# Reshaping a nanobody against a DUF4145 protein

The target was the DUF4145 domain-containing protein from Brevundimonas vesicularis.

Target sequence: MQLTALSKEGYSVPNGKWTLAEFWPAASAPRVPEFLPQTVERSFVQGETNLGLHDHDEAAATMFRRALDLALKDRFPDLKGDLNKKIIKLAQDHVIPQSLADWAHEVRVIGNDGAHDLEGCTHEDAVAARDFVDAVLRYLFSLPGMIEARRLAD

Starting nanobody, numbered sequentially rather than by an antibody scheme: EVQLVESGGGLVEAGGSLRLSCVASGLTLSYHNNAWFRQVPGQEREFVSHIDALGGTTYYADSVKGRFTISRDNAKNAMYLQMNELKPDDTAVYYCAAGTYFLGPGGSPSGYAFWGQGTQVTVSS

In silico complex, binder last:
Amino acid sequence: MQLTALSKEGYSVPNGKWTLAEFWPAASAPRVPEFLPQTVERSFVQGETNLGLHDHDEAAATMFRRALDLALKDRFPDLKGDLNKKIIKLAQDHVIPQSLADWAHEVRVIGNDGAHDLEGCTHEDAVAARDFVDAVLRYLFSLPGMIEARRLAD
Amino acid sequence: EVQLVESGGGLVEAGGSLRLSCVASGLTLSYHNNAWFRQVPGQEREFVSHIDALGGTTYYADSVKGRFTISRDNAKNAMYLQMNELKPDDTAVYYCAAGTYFLGPGGSPSGYAFWGQGTQVTVSS
Repeated sequence: MQLTALSKEGYSVPNGKWTLAEFWPAASAPRVPEFLPQTVERSFVQGETNLGLHDHDEAAATMFRRALDLALKDRFPDLKGDLNKKIIKLAQDHVIPQSLADWAHEVRVIGNDGAHDLEGCTHEDAVAARDFVDAVLRYLFSLPGMIEARRLAD
Repeated sequence: EVQLVESGGGLVEAGGSLRLSCVASGLTLSYHNNAWFRQVPGQEREFVSHIDALGGTTYYADSVKGRFTISRDNAKNAMYLQMNELKPDDTAVYYCAAGTYFLGPGGSPSGYAFWGQGTQVTVSS
């Protein structure tokens, strides 16, 4: 049964673009929002991997920002502007809560007006980017995907 | 300020057709899931049809499947319900709904934040 390859434990399955052949240790496996487009998931996993490495905070923040940029481009292909402007417009259009958009302004590598300065990127900056991007991806993809899966089971 | 405005309702003989329109302002319909509901006075709103955000996957209540078609024109920020083979049981006020990316279970009104005022459809026997 090919559908039995849909693991409930949240790791990739052999019949998709992911495999469990390189099983990660269960206690330290990265947590990744579910129901992401493959390119978004890949970039998020790269962010998590770099976040766990010494002196890789700039790379981690870059990968998390890229995951979000890819997600918005995938989900809203006609939405224009830099990342920050897209987030503002999504809140104005009632797609995401205003509180989530307000949070974006407090995350340095996401920033107002879409500019970012990676000079002096700290681990704290990279973690803030990860937490924010994780929340947005769950709101836009994971929660809708779980609800859709429930609807199809009926 | 969000507004959804329905039009196209009216009186039609059984077996006839109508096309309902819903035009949105203050909201980009394609960024949200959109739906048509209908209501007979004294009853709860009944799910009719749903079109998903972006991808445009459509769903229909069993009572209308094969007779009704939902569509969306993103350039006009409008949604439509083509209603064919109308029956007296289709008589109701029809509402368009939208306004949340995150949906509750498919046919629930609680999944939608914004609603139109409704348009009456009356099907005579």

All structures and effects on binding described here were predicted by computer, not measured in a laboratory.

## Variant 1

On this prediction, tyrosine in place of the binder's Thr28 and isoleucine in place of Tyr101 would make binding far weaker than in the starting design. Thr28 had hydrogen-bonded to target Asp93, while Tyr101 had bonded to target Arg75 and the Leu140 backbone. The variant could not be placed reliably, and neither swap could be blamed alone.

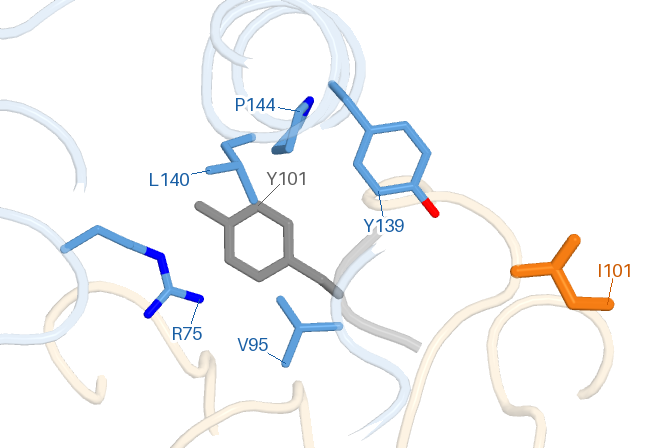
Isoleucine (orange) in place of Tyr101 (gray), overlaid on the earlier pose, with target Arg75, Tyr139, Leu140 and Pro144 in blue. The close-ups each come from a single predicted structure, whose polar contacts are dashed; the text goes by what most predictions agree on, which may be fewer bonds.

## Variant 2

The binder with arginine in place of Leu27 and glutamate in place of Ala53 was a far weaker predicted hit than the current lead, still the starting design. Leu27 had only grazed target Asp93 and His94, and Ala53 target Arg75. No dependable complex emerged, and such slight contacts did not explain the drop.

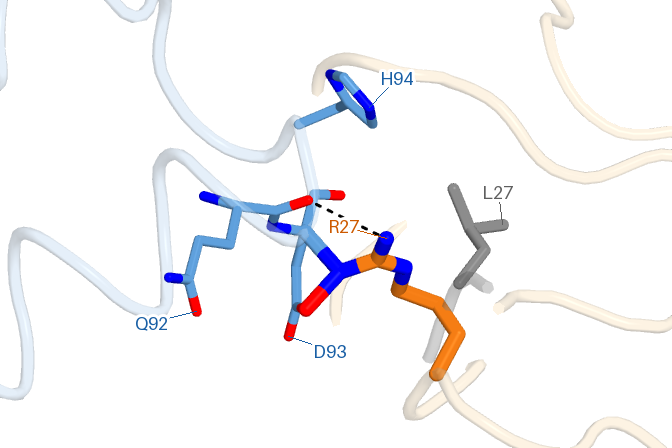
Arginine in place of Leu27, near target Gln92, Asp93 and His94.

## Variant 3

All told, the variant with histidine in place of Tyr31 and phenylalanine in place of Tyr101 was predicted to bind about as well as the current lead, which stayed. His31 kept contact with target Phe76 and Val95 and added hydrogen bonds to Asp78 and Asp93. Phe101, lacking a hydroxyl, lost the tyrosine's hydrogen bonds and leaned on target Tyr139. Gains and losses may have cancelled.

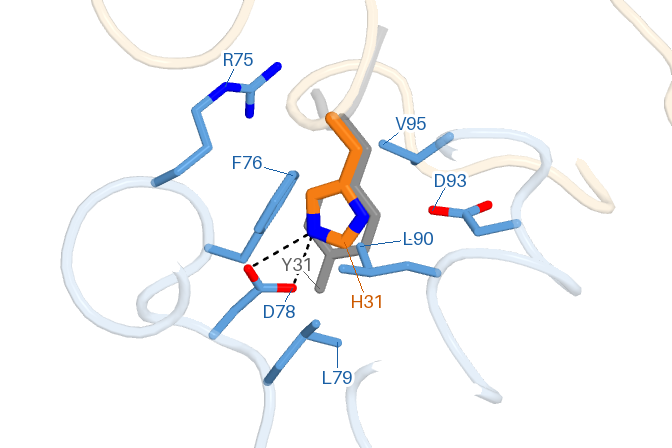
Histidine in place of Tyr31, with target Phe76, Asp78, Asp93 and Val95.

## Variant 4

On this prediction, tyrosine in place of Ser30, glutamine in place of Asp52, glycine in place of Tyr59 and arginine in place of Tyr101 would make binding far weaker. The swaps removed Asp52's salt bridge to target Arg151 and Tyr59's hydrogen bond to target Glu148. Arg101 may also have repelled target Arg75, but there was no trustworthy structure to check.

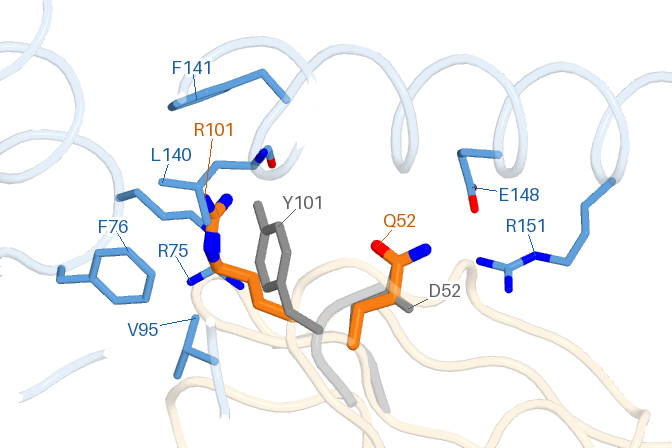
Arginine in place of Tyr101 and glutamine in place of Asp52, overlaid on the earlier pose with target Arg75, Glu148 and Arg151.

## Variant 5

The binder with arginine in place of Leu54 and isoleucine in place of Tyr101 was a stronger predicted hit and became the current lead. Ile101 rested against target Tyr139 and Pro144, suggesting that nonpolar contact could stand in for the tyrosine's hydrogen bonds. Arg54 lay against target Arg75 despite their like charges, and binder His32 gained a hydrogen bond to target Asp93. Since Variant 1 also carried Ile101, its failure now pointed toward Tyr28, although Arg54 could have compensated here.

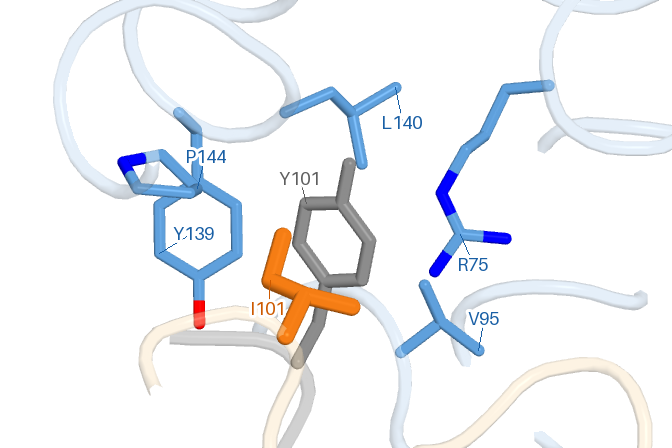
Isoleucine in place of Tyr101, with target Arg75, Tyr139, Leu140 and Pro144.

## Variant 6

All told, the variant with glutamate in place of Ser30 and threonine in place of Gly106 was expected to bind much like the current lead, and was not kept. Thr106 turned a glancing contact with target Arg151 into a hydrogen bond. Ser30 had lacked a regular partner, whereas Glu30 approached the equally negative target Asp78, perhaps offsetting that gain.

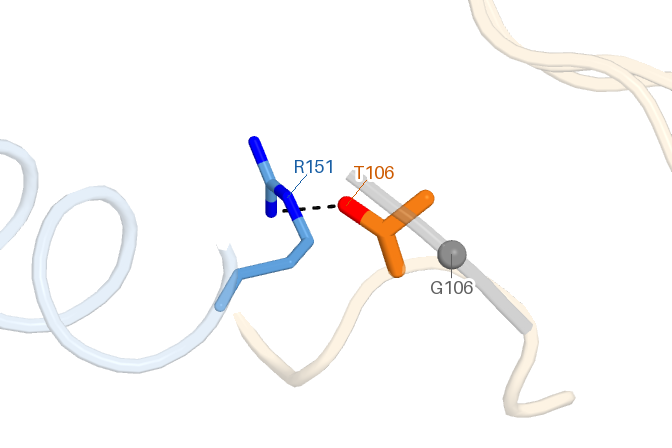
Threonine in place of Gly106 beside target Arg151, with the old binder overlaid on the new pose.

## Variant 7

On this prediction, glutamine in place of Arg54, leucine in place of Phe102, phenylalanine in place of Leu103 and isoleucine in place of Phe114 would make binding far weaker. Arg54 had met target Arg75, Phe102 had covered the target helix from Tyr139 to Ile147, and Leu103 had brushed target Arg151. Losing Phe114's ring against target His94 may have mattered, but the new placement was too uncertain to tell.

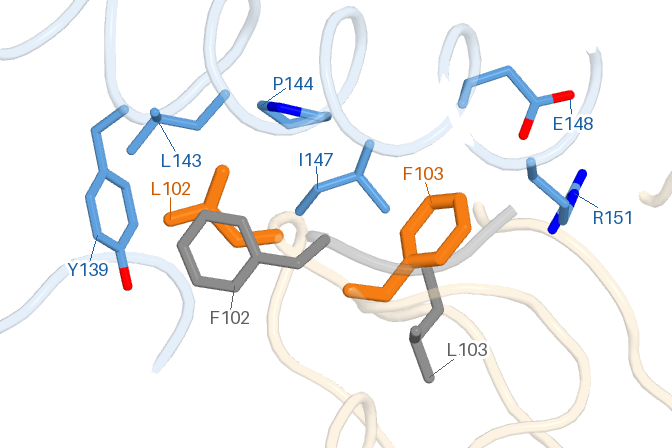
Leucine in place of Phe102 and phenylalanine in place of Leu103, with target Tyr139, Leu143, Ile147 and Arg151.

## Variant 8

The binder with leucine in place of Phe102, leucine in place of Gly104 and aspartate in place of Pro105 was a stronger computed hit and took over as the current lead. Leu102 retained target Tyr139, Leu143 and Pro144, so this hydrophobic patch apparently needed no aromatic partner. Leu104 lightly touched target Ile147, Arg150 and Arg151, while Asp105 made no lasting contact. The backbone of binder Leu103 gained a hydrogen bond to target Arg151, possibly because replacing glycine and proline reshaped CDR3.

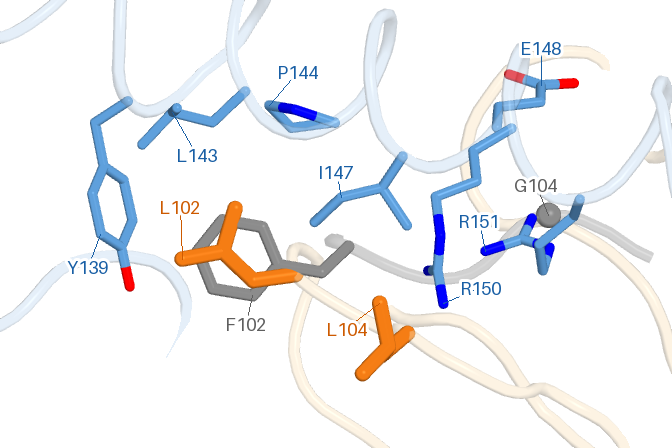
Leucines in place of Phe102 and Gly104, with target Tyr139, Leu143, Ile147 and Arg151.

## Variant 9

All told, the variant with phenylalanine in place of Arg54 and alanine in place of Gly99 was predicted to bind more strongly, and both swaps were carried forward. Arg54 had formed a salt bridge with target Asp74 but sat close to the positive Arg75. Phe54 lay against target Arg75 and Phe76, so relief of repulsion and added aromatic contact plausibly outweighed the lost bridge. Ala99 had no consistent target contact. Binder His32 traded a hydrogen bond to target Asp93 for one to the His94 backbone.

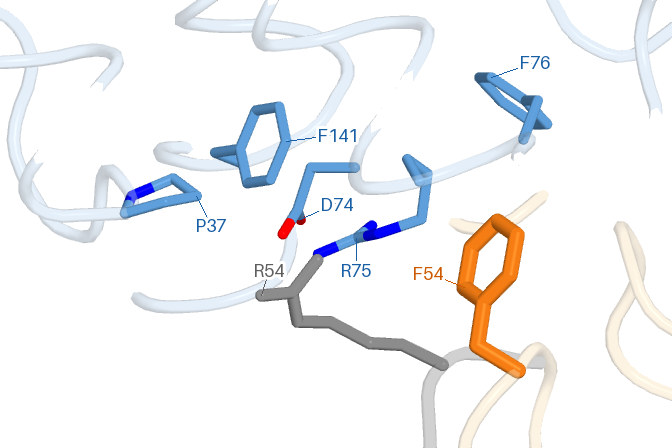
Phenylalanine in place of Arg54, with target Asp74, Arg75 and Phe76.

## Variant 10

On this prediction, asparagine in place of Leu103 and isoleucine in place of Phe114 would make binding far weaker. Leu103 had only skimmed target Ile147 and Arg151 in this comparison, whereas Phe114 had rested on target His94. As in Variant 7, Ile114 came with an unresolved binding mode, hinting that a branched chain could not replace the flat ring.

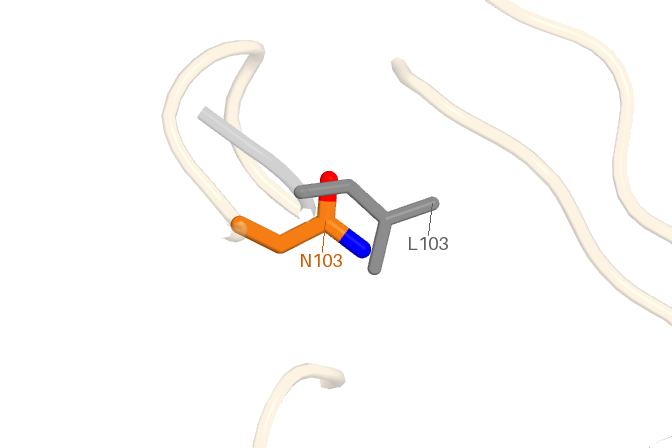
Asparagine in place of Leu103, with no target residue near enough to draw.

## Variant 11

The binder with asparagine in place of Leu27, phenylalanine in place of Tyr31, methionine in place of Leu102 and serine in place of Phe114 was a far weaker predicted hit than the current lead. Leu27 had been peripheral, but Tyr31 had contacted target Phe76 and Val95, and Leu102 the patch around target Leu143. Serine was probably too small to cover target His94, though no credible arrangement emerged to separate the swaps.

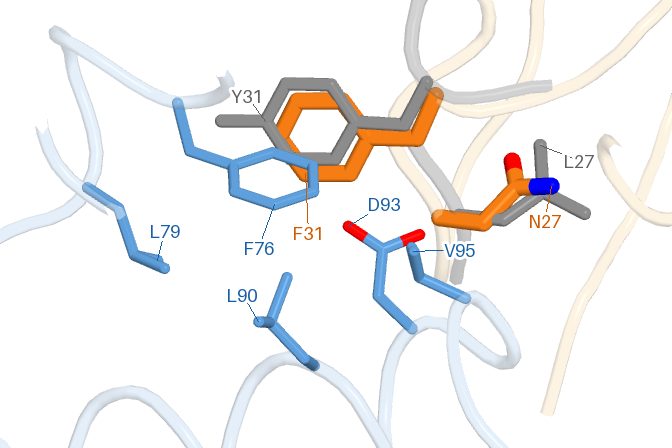
Phenylalanine in place of Tyr31 and asparagine in place of Leu27, overlaid on the earlier pose with target Phe76, Asp93 and Val95.

## Variant 12

All told, the variant with glutamate in place of Asp52 and aspartate in place of Thr100 was modelled as binding far more weakly. Glu52 gained a salt bridge to target Arg151 but remained near the negative Glu148. Asp100 barely reached target His94 and Val95, and binder His32 lost its bond to the target His94 backbone. An unpaired charge at position 100 may have been costly, but the contacts explained the large drop poorly.

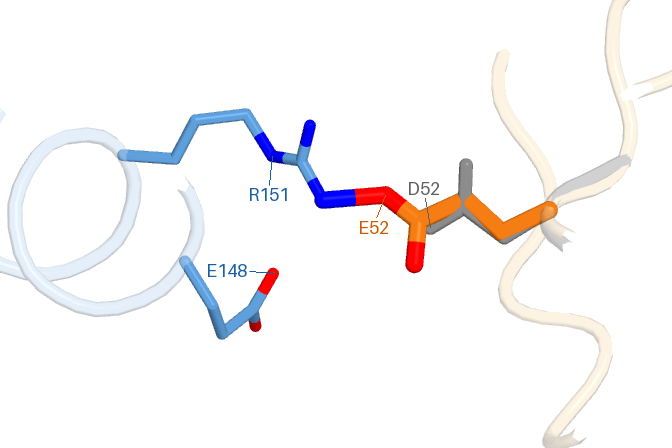
Glutamate in place of Asp52 near target Glu148 and Arg151, with the old binder overlaid on the new pose.

## Variant 13

On this prediction, lysine in place of Asp52, methionine in place of Tyr59, serine in place of Thr100 and isoleucine in place of Gly106 would make binding stronger. This variant became the current lead. Lys52 settled against target Glu148, which probably helped by removing an acid facing an acid, although no salt bridge appeared. Met59 and Ile106 only brushed target Arg151, Ser100 had no stable contact, and binder Leu102 now reached target Ile147. No single swap could be credited.

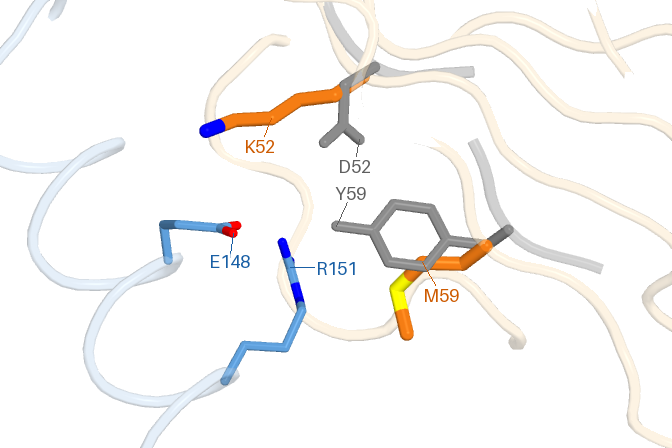
Lysine in place of Asp52 and methionine in place of Tyr59, with target Glu148 and Arg151.

## Variant 14

The binder with arginine in place of Thr28, phenylalanine in place of Tyr31 and tyrosine in place of Phe114 was a far weaker computed hit than the current lead. Despite its complementary charge, Arg28 lost threonine's backbone and side-chain hydrogen bonds to target Asp93. Binder Phe31 and His32 also lost close packing there, and Tyr114 scarcely met target His94. Fit around target Asp93 seemed to matter more than charge.

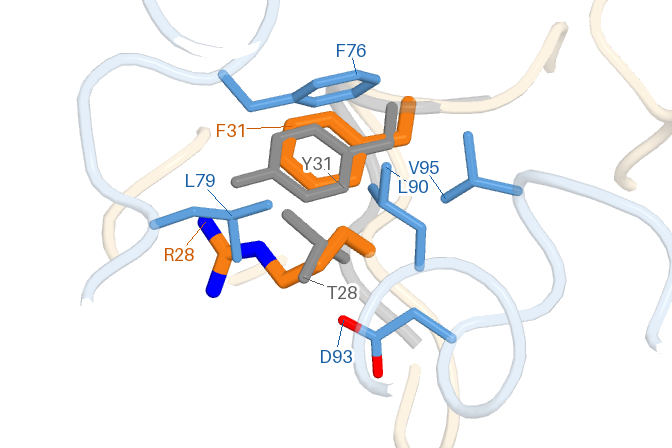
Phenylalanine in place of Tyr31 and arginine in place of Thr28, with target Phe76, Asp93 and Val95.

## Variant 15

All told, the variant with phenylalanine in place of Tyr31, methionine in place of Phe54 and valines in place of Ile101 and Leu102 was predicted to bind far more weakly. Phe31 and Met54 kept and extended the earlier contacts. Val101, however, lost target Tyr139 and Leu140, and Val102 lost target Ile147, suggesting that valine was too short to cover the helix.

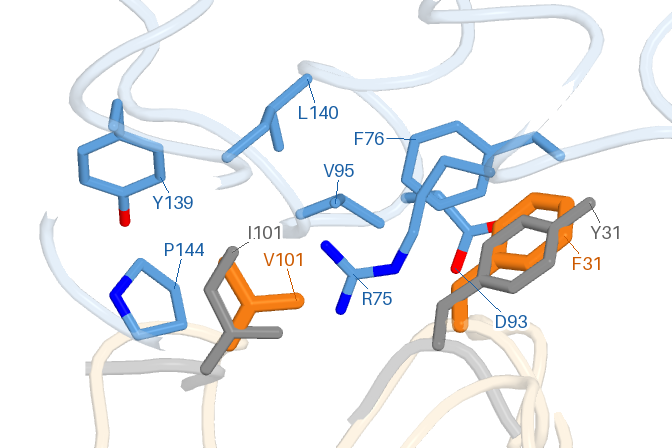
Phenylalanine in place of Tyr31 and valine in place of Ile101, with target Phe76, Val95, Tyr139 and Pro144.

## What this target wanted from a binder

The best design was Variant 13, which also carried the surviving swaps from Variants 5, 8 and 9. It had a confidently modelled interface and was predicted to bind far more strongly than the start.

Final sequence: EVQLVESGGGLVEAGGSLRLSCVASGLTLSYHNNAWFRQVPGQEREFVSHIKAFGGTTMYADSVKGRFTISRDNAKNAMYLQMNELKPDDTAVYYCAAASILLLDIGSPSGYAFWGQGTQVTVSS

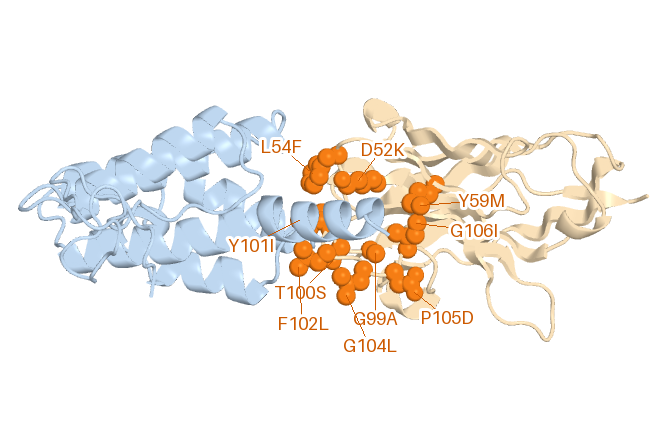
The final complex, with the target pale blue, the binder pale orange and side chains that differ from the start as orange spheres.

Because no swap was tested alone, the preferences at each position remained inferences. The predictions favored hydrophobic side chains larger than valine at binder positions 101 and 102, covering the target helix from Tyr139 to Ile147. Binder Leu104 extended that cover, and the Leu103 backbone bonded to target Arg151. In CDR2, they favored an uncharged ring at 54 against target Arg75 and Phe76, and lysine over an acid at 52, facing target Glu148.

Along the target's Asp93 to Val95 stretch, they favored keeping the binder's hydrogen-bonding Thr28 and His32 and its aromatic Tyr31 and Phe114. They argued against bulky residues at 28, shortening 101 and 102, and replacing Phe114. Phenylalanine at 31 also appeared only in variants with much weaker predicted binding.